Engineer: The target is the molybdopterin synthase sulfur carrier subunit from Gammaproteobacteria.

Target sequence: MIKVLFFGQLKDQVQTGSIEVAQSVEDVANLKKTLVLYHPQWSEYLSADSTLVAVNQTIGNENTLLTDGDEVAFFPPVTGG

Starting nanobody, numbered sequentially: EVQLLESGGGEVQPGGSLRLSCAASGFTFSSDIMSWYRQAPGKQREWVSTINQGGNPLYAESVKGRFTISRDNAKNTLYLQMSSLRAEDTAVYYCAKNILTYSGDTIKILPYWGQGTLVTVKP

Predicted complex (target, then binder):
């Protein structure tokens, strides 16, 4: 079970604060693909250029490995756009 | 009522192939996201593959390139074509319908399981 949190403008774009996924996922990139598989309209919001990621409150990237029970937070880049 | 009936399991030699089927009824199959999971003896159930309504697949790294998920919406049937089978692929394989539920500001995606079909890859 992976718990995914959405913050800032990203929360408004996906129209939910969190999603819980029972499917195991190997890394952040695979998690994004899984989320897009369920919600194809999220593809532009979850691109690598559109999000920053933290795993268990530690800044991560697309290659950060995930295990059952992890908490993944996505938030928009803080730079202007 | 929702029913998922897996078939196609059996014994196979290493390097061999099997095709699993899952007959679905009691829901609109073409509108649902379907998955395969497996559980080896003494291990946790693990995700194998998912296919969405449009036929777009995703695979676990351990099976990528060897397994192919597909669906036939006219027959309400989900398939898993397994090739290059290895001893570590020995498991009970489960067909699953993915159920989305809403609880406040949270979406939960939970599998609804079939009964499973046993695949044994012999040494």
């Amino acid at each position: 079970m992976i718990k995914v949190l959405f913050f800032g403008q990203l929360k408004d774009q996906v129209q939910t604060g969190s999603i819980e996924v029972a499917q195991s996922v190997e890394d952040v990139a695979n998690l994004k693909k899984t989320l897009v598989l369920y919600h194809p309209q999220w593809s532009e919001y979850l691109s690598a250029d559109s999000t920053l990621v933290a795993v268990n409150q530690t800044i991560g990237n697309e290659n950060t490995l995930l295990t059952d029970g992890d908490e993944v937070a996505f938030f928009p880049p803080v730079t202007g756009g | 009522e929702v029913q998922l009936l897996e078939s196609g399991g059996g014994e196979v030699q290493p390097g061999g192939s099997l095709r699993l089927s899952c007959a679905a009824s009691g829901f609109t199959f073409s509108s649902d996201i379907m998955s395969w999971y497996r559980q080896a003896p003494g291990k946790q159930r693990e995700w194998v593959s998912t296919i969405n309504q449009g036929g777009n697949p995703l695979y676990a790294e351990s099976v990528k390139g060897r397994f192919t998920i597909s669906r036939d919406n006219a027959k309400n049937t989900l398939y898993l074509q397994m090739s290059s089978l290895r001893a570590e692929d020995t498991a009970v394989y489960y067909c699953a319908k993915n159920i989305l539920t809403y609880s406040g500001d949270t979406i939960k995606i939970l599998p609804y399981w079939g009964q499973g079909t046993l695949v044994t890859v012999k040494p």

Analyst: All structures and binding effects here are computed estimates that experiments would have to confirm.

Engineer: Will L58V with N98D let the binder engage the target more strongly?

Analyst: No, less strongly, by prediction. In the binder, CDR2's L58 rests against the target's helical K33, T34 and L37, while CDR3's N98 hydrogen-bonds to target Y38. The variant has no reliable placement, so neither swap can be singled out. The start remains the baseline.

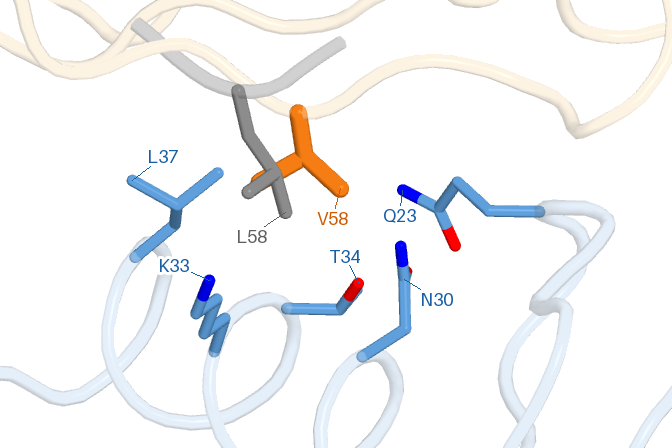
L58V near target K33, T34 and L37, with the old side chain gray, the new one orange and target residues blue. Here and below, any dashes link polar atoms that lie close in one sampled model; the discussion ignores those that don't recur across predictions.

Engineer: Is I33F with L110S predicted to strengthen or weaken binding?

Analyst: Predicted to weaken it. CDR1's I33 leans on target Y38, and CDR3's L110 grazes target M1 and A22. Phenylalanine might crowd the tyrosine, but the new contacts are uncertain.

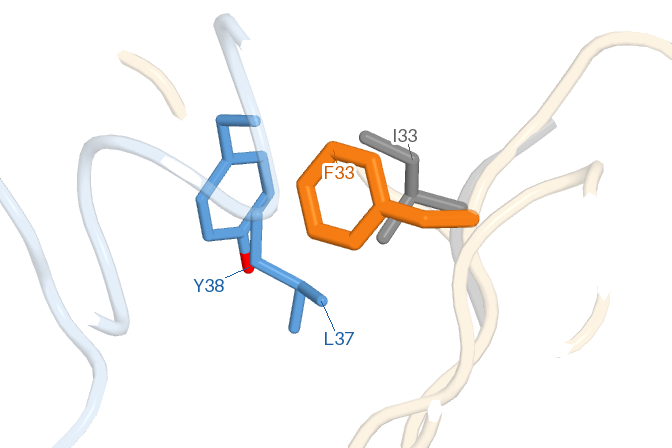
I33F overlaid on the earlier pose, beside target L37 and Y38.

Engineer: Is D105Y with I107V beneficial, detrimental or neutral?

Analyst: Detrimental to predicted binding. In CDR3, D105 forms a salt bridge with target K11, I107 lies against target T16 and I19, and both backbones bond to the target's strand. The swaps remove a charge and trim a hydrophobic side chain. Either could matter, and the resulting pose is unresolved.

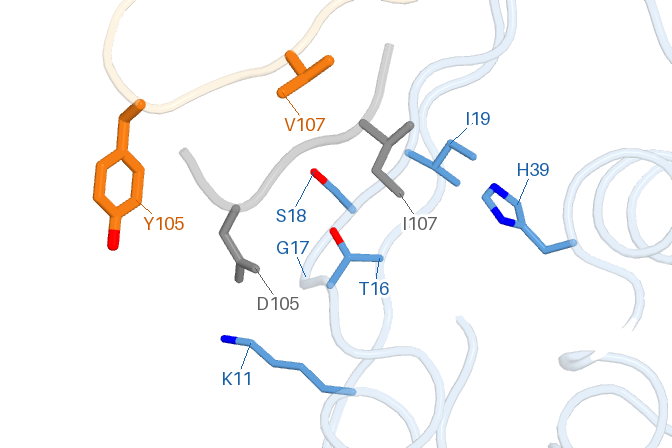
D105Y and I107V overlaid on the earlier pose, near target K11, T16 and I19.

Engineer: Will P57N make the binder hold more strongly?

Analyst: Yes, predicted binding improves, and this becomes the baseline. CDR2's P57 has no consistent target contact, and asparagine only brushes target L37. That explains little, though replacing a rigid proline may let the backbone settle more comfortably.

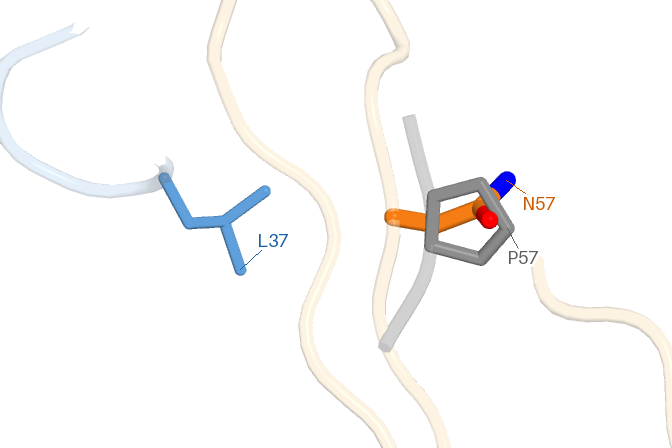
P57N beside target L37.

Engineer: Should L58E with K108N strengthen or weaken binding?

Analyst: The prediction is weaker binding. L58 touches target K33 and T34, and CDR3's K108 lies against target E20. The variant cannot be placed with confidence, but losing hydrophobic surface at the helix or positive charge near that glutamate could cost it.

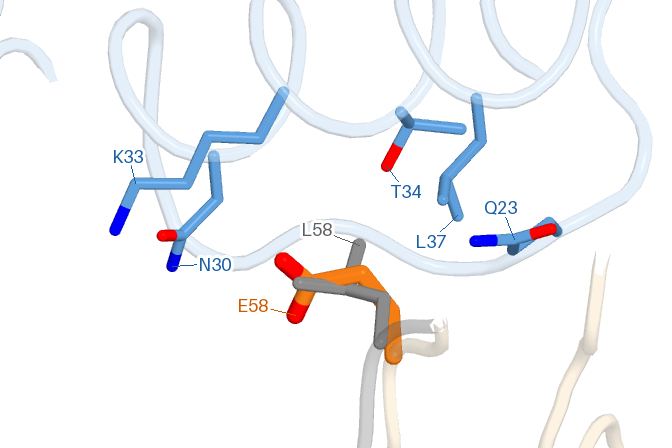
L58E near target K33, T34 and L37.

Engineer: Which label fits I33V with L100P: beneficial, detrimental or neutral?

Analyst: Beneficial in the prediction, and both swaps carry forward. The smaller V33 still meets target Y38, whereas CDR3's P100 gives up leucine's contact with it. Elsewhere, binder D105 and P111 gain packing against target G17 and A22, while some other CDR3 contacts lapse. Proline may favor a useful loop shape, but this step cannot separate the swaps.

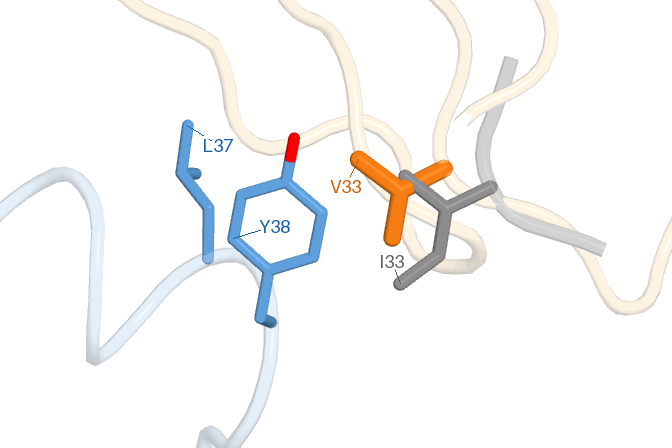
I33V beside target L37 and Y38.

Engineer: Will T50W with L58Q engage the target more strongly?

Analyst: No, far less strongly, as modelled. CDR2's T50 hydrogen-bonds to target Q23 and, like L58, touches target L37. No dependable pose emerges. Tryptophan may be too bulky here, and glutamine is a more polar partner for the target's leucine.

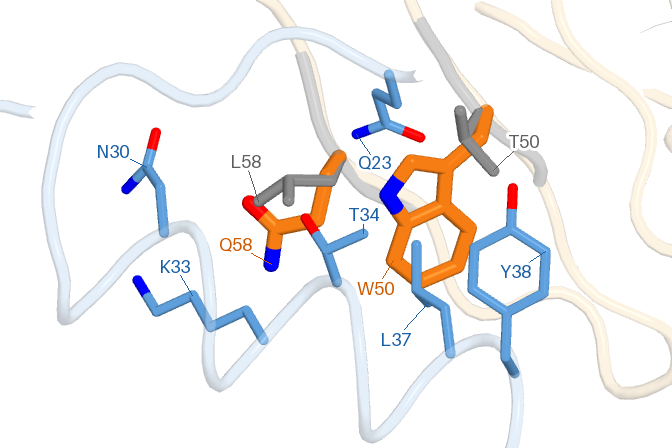
T50W and L58Q overlaid on the earlier pose, near target Q23, K33 and L37.

Engineer: Is T50N alone predicted to strengthen or weaken binding?

Analyst: Predicted to weaken it greatly. Asparagine keeps both the bond to target Q23 and the contact with target L37. Binder P111 leaves target A22, among other small shifts, but the contacts don't explain so large a drop. Threonine's compact, branched shape may matter.

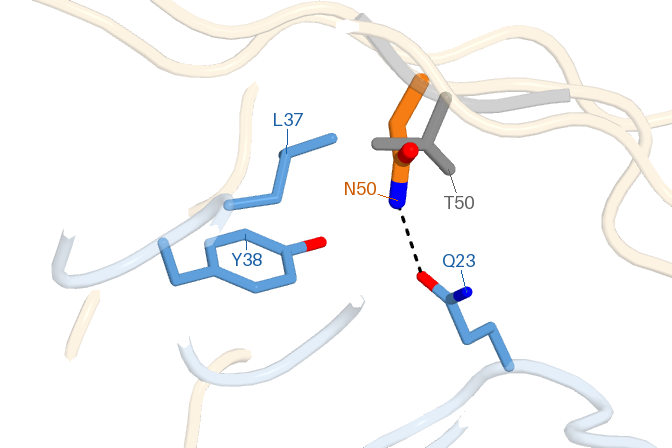
T50N among target Q23, L37 and Y38.

Engineer: How would you label D105S with I107L?

Analyst: Strongly detrimental to computed binding. Serine loses the salt bridge to target K11 and the backbone bonds to target G17 and S18. Leucine retains its strand pairing and contact with target I19, but loses target T16. The lost anchoring at binder position 105 is a plausible cause, though it isn't isolated.

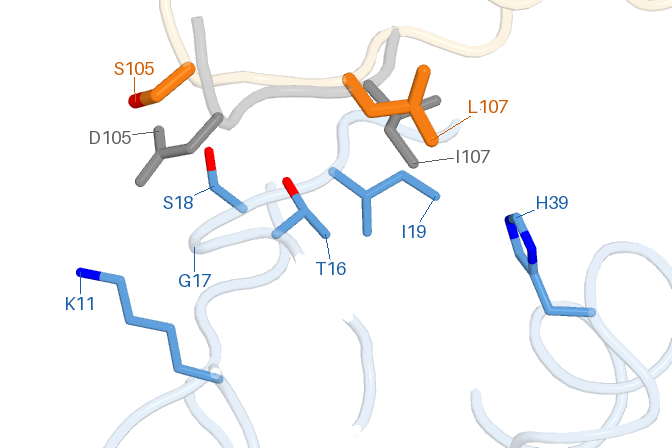
D105S and I107L near target K11, T16, S18 and I19.

Engineer: Will N52W with P111Q give a stronger hold?

Analyst: No, a much weaker one is expected. CDR2's N52 hydrogen-bonds to the backbone of target L37, and CDR3's P111 sits against target A22. Larger side chains may not fit these close approaches, although the variant's arrangement is uncertain.

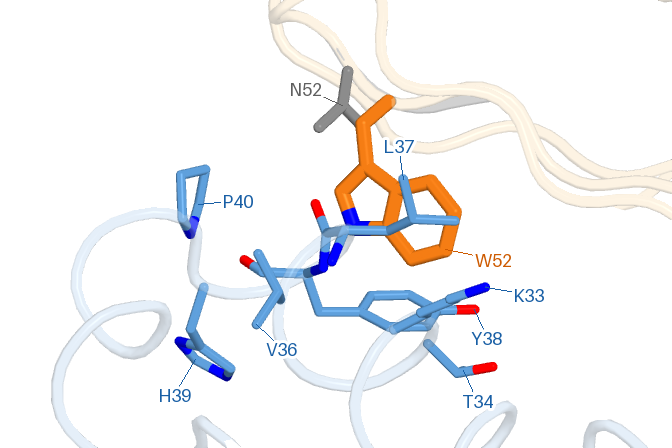
N52W overlaid on the earlier pose, near target L37, Y38 and P40.

Engineer: Does I107R strengthen or weaken predicted binding?

Analyst: It weakens it sharply. Isoleucine covers target T16 and I19 and pairs its backbone with target S18 and E20. Arginine keeps no stable contact, and binder D105 also loses its backbone pairing. This suggests that a long, charged side chain disrupts the packing that holds the strands together.

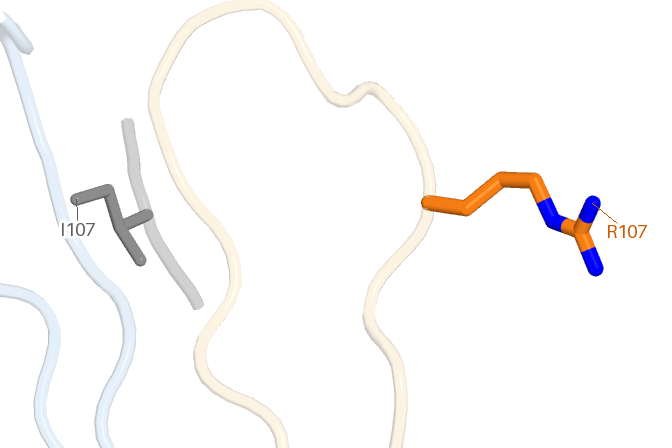
I107R with the old binder overlaid on the new pose, and no target residue close enough to draw.

Engineer: Is N57T beneficial, detrimental or neutral?

Analyst: Neutral by prediction, so N57 stays. Both side chains only skim target L37, which may leave little to gain or lose.

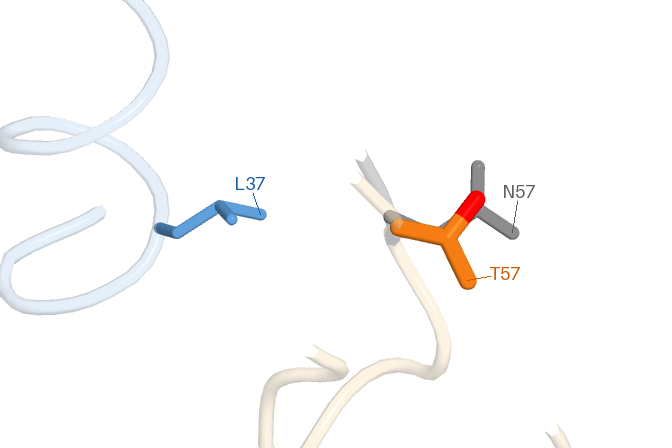
N57T beside target L37.

Engineer: Will S35R with K108R let the binder engage more strongly?

Analyst: No, far less strongly in the prediction. CDR1's S35 lightly touches target Y38, and K108 meets target E20. Arginine may not fit where the small serine sits, but without a trustworthy pose this step cannot assign blame.

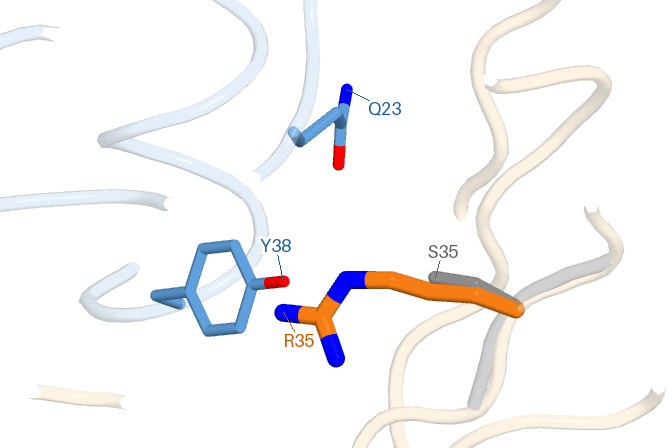
S35R overlaid on the earlier pose, near target Q23 and Y38.

Engineer: Is T106S with K108R predicted to strengthen or weaken binding?

Analyst: Predicted to strengthen it, and both join the baseline. Serine preserves threonine's hydrogen bond to target S18. Arginine adds a salt bridge with target E20 and, along with binder L110, contacts target M1. The charge pairing may help, though neither swap is isolated. S35R now looks the likelier problem in the previous step.

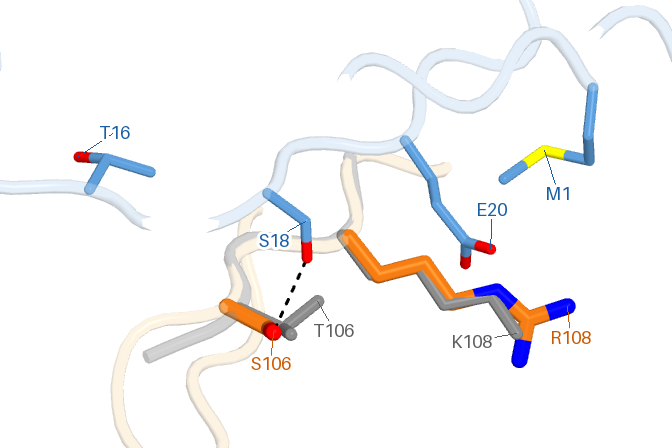
T106S and K108R near target M1, S18 and E20.

Engineer: Which label goes to D32Y with L58I?

Analyst: Beneficial, as computed, and both carry forward. CDR1's position 32 makes no lasting target contact before or after. I58 stays against target K33 and L37 but drops leucine's contact with target T34. Isoleucine preserves the hydrophobic character there, yet the contacts don't account for the gain.

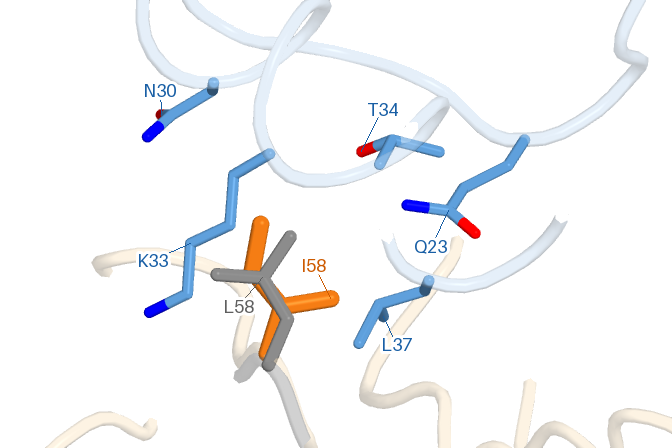
L58I near target K33, T34 and L37.

Engineer: Will N57L make the binder engage more strongly?

Analyst: No, about as strongly, by prediction. Leucine grazes target K33 and L37 just as asparagine does, so added hydrophobicity seems to offer little at this edge. The baseline stands.

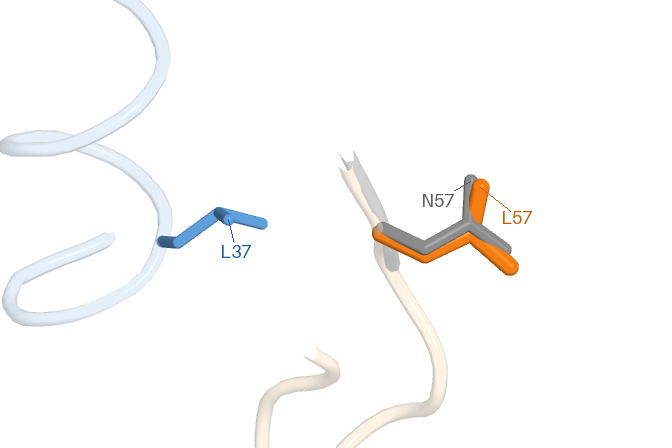
N57L beside target L37.

Engineer: Should N56G with R108K strengthen or weaken binding?

Analyst: Neither; predicted binding stays about the same, and the baseline is kept. CDR2's position 56 brushes target L37 either way. Lysine still touches target E20 but loses the salt bridge, while binder N57 gains a backbone hydrogen bond to target K33. These changes may offset each other, or the bridge may contribute little.

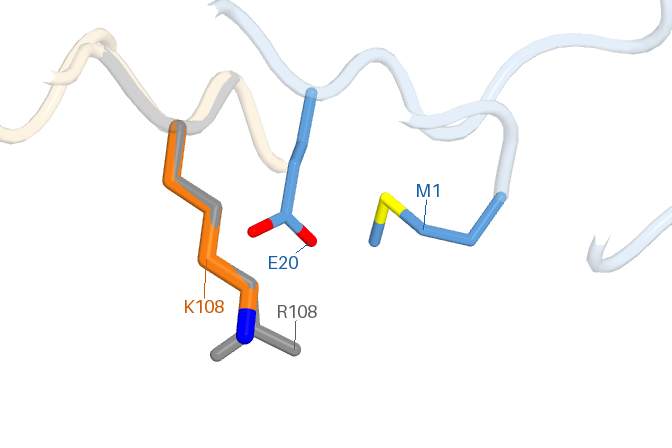
R108K near target M1 and E20.

Engineer: Is I58A with N98H beneficial, detrimental or neutral?

Analyst: Strongly detrimental to modelled binding. Alanine keeps target K33 but no longer reaches target L37, and binder T50 loses its bond to target Q23. Histidine retains asparagine's hydrogen bond and packing with target Y38. Thinner packing on the helix is a plausible cause, though histidine could contribute.

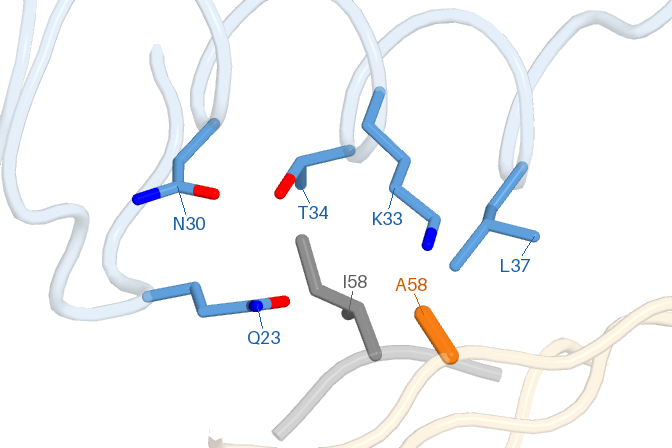
I58A near target Q23, K33 and L37.

Engineer: Which design ranks best overall?

Analyst: The one carrying D32Y, I33V, P57N, L58I, L100P, T106S and K108R. Its predicted binding is far better than the start's, and its interface is confidently modelled.

Its sequence is: EVQLLESGGGEVQPGGSLRLSCAASGFTFSSYVMSWYRQAPGKQREWVSTINQGGNNIYAESVKGRFTISRDNAKNTLYLQMSSLRAEDTAVYYCAKNIPTYSGDSIRILPYWGQGTLVTVKP

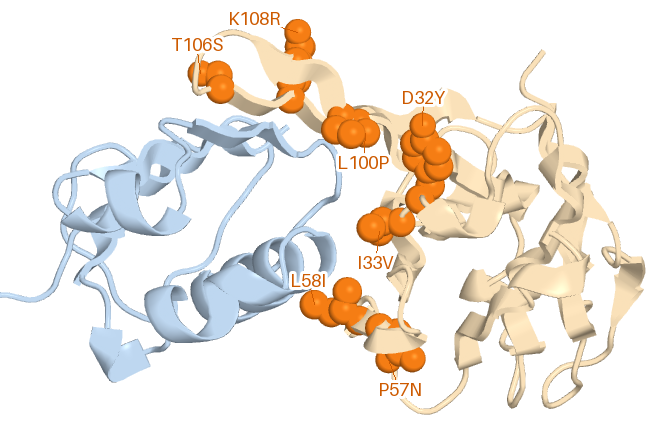
The final complex, with the target pale blue, the binder pale orange and side chains that differ from the start as orange spheres.

Engineer: What does this target want from a binder?

Analyst: The predictions favor a CDR3 that pairs backbone to backbone with the target from G17 to A22. Along it, they favor acidic D105 facing target K11, hydrophobic I107 and I109 over target I19, and a small hydroxyl side chain at 106 for target S18. Arginine or lysine at 108 suits target E20.

At the helix, they favor compact T50 between target Q23 and L37, N52 bonding to the backbone of target L37, and isoleucine or leucine at 58. Aliphatic V33 and hydrogen-bonding N98 meet target Y38. Binder position 57 accepts asparagine, threonine or leucine about equally, with proline faring worse.

The clearest swaps to avoid are I107R and T50N. Paired swaps also caution, less directly, against bulky residues at binder positions 33, 35, 50 and 52, small or polar residues at 58, and removing the aspartate at 105.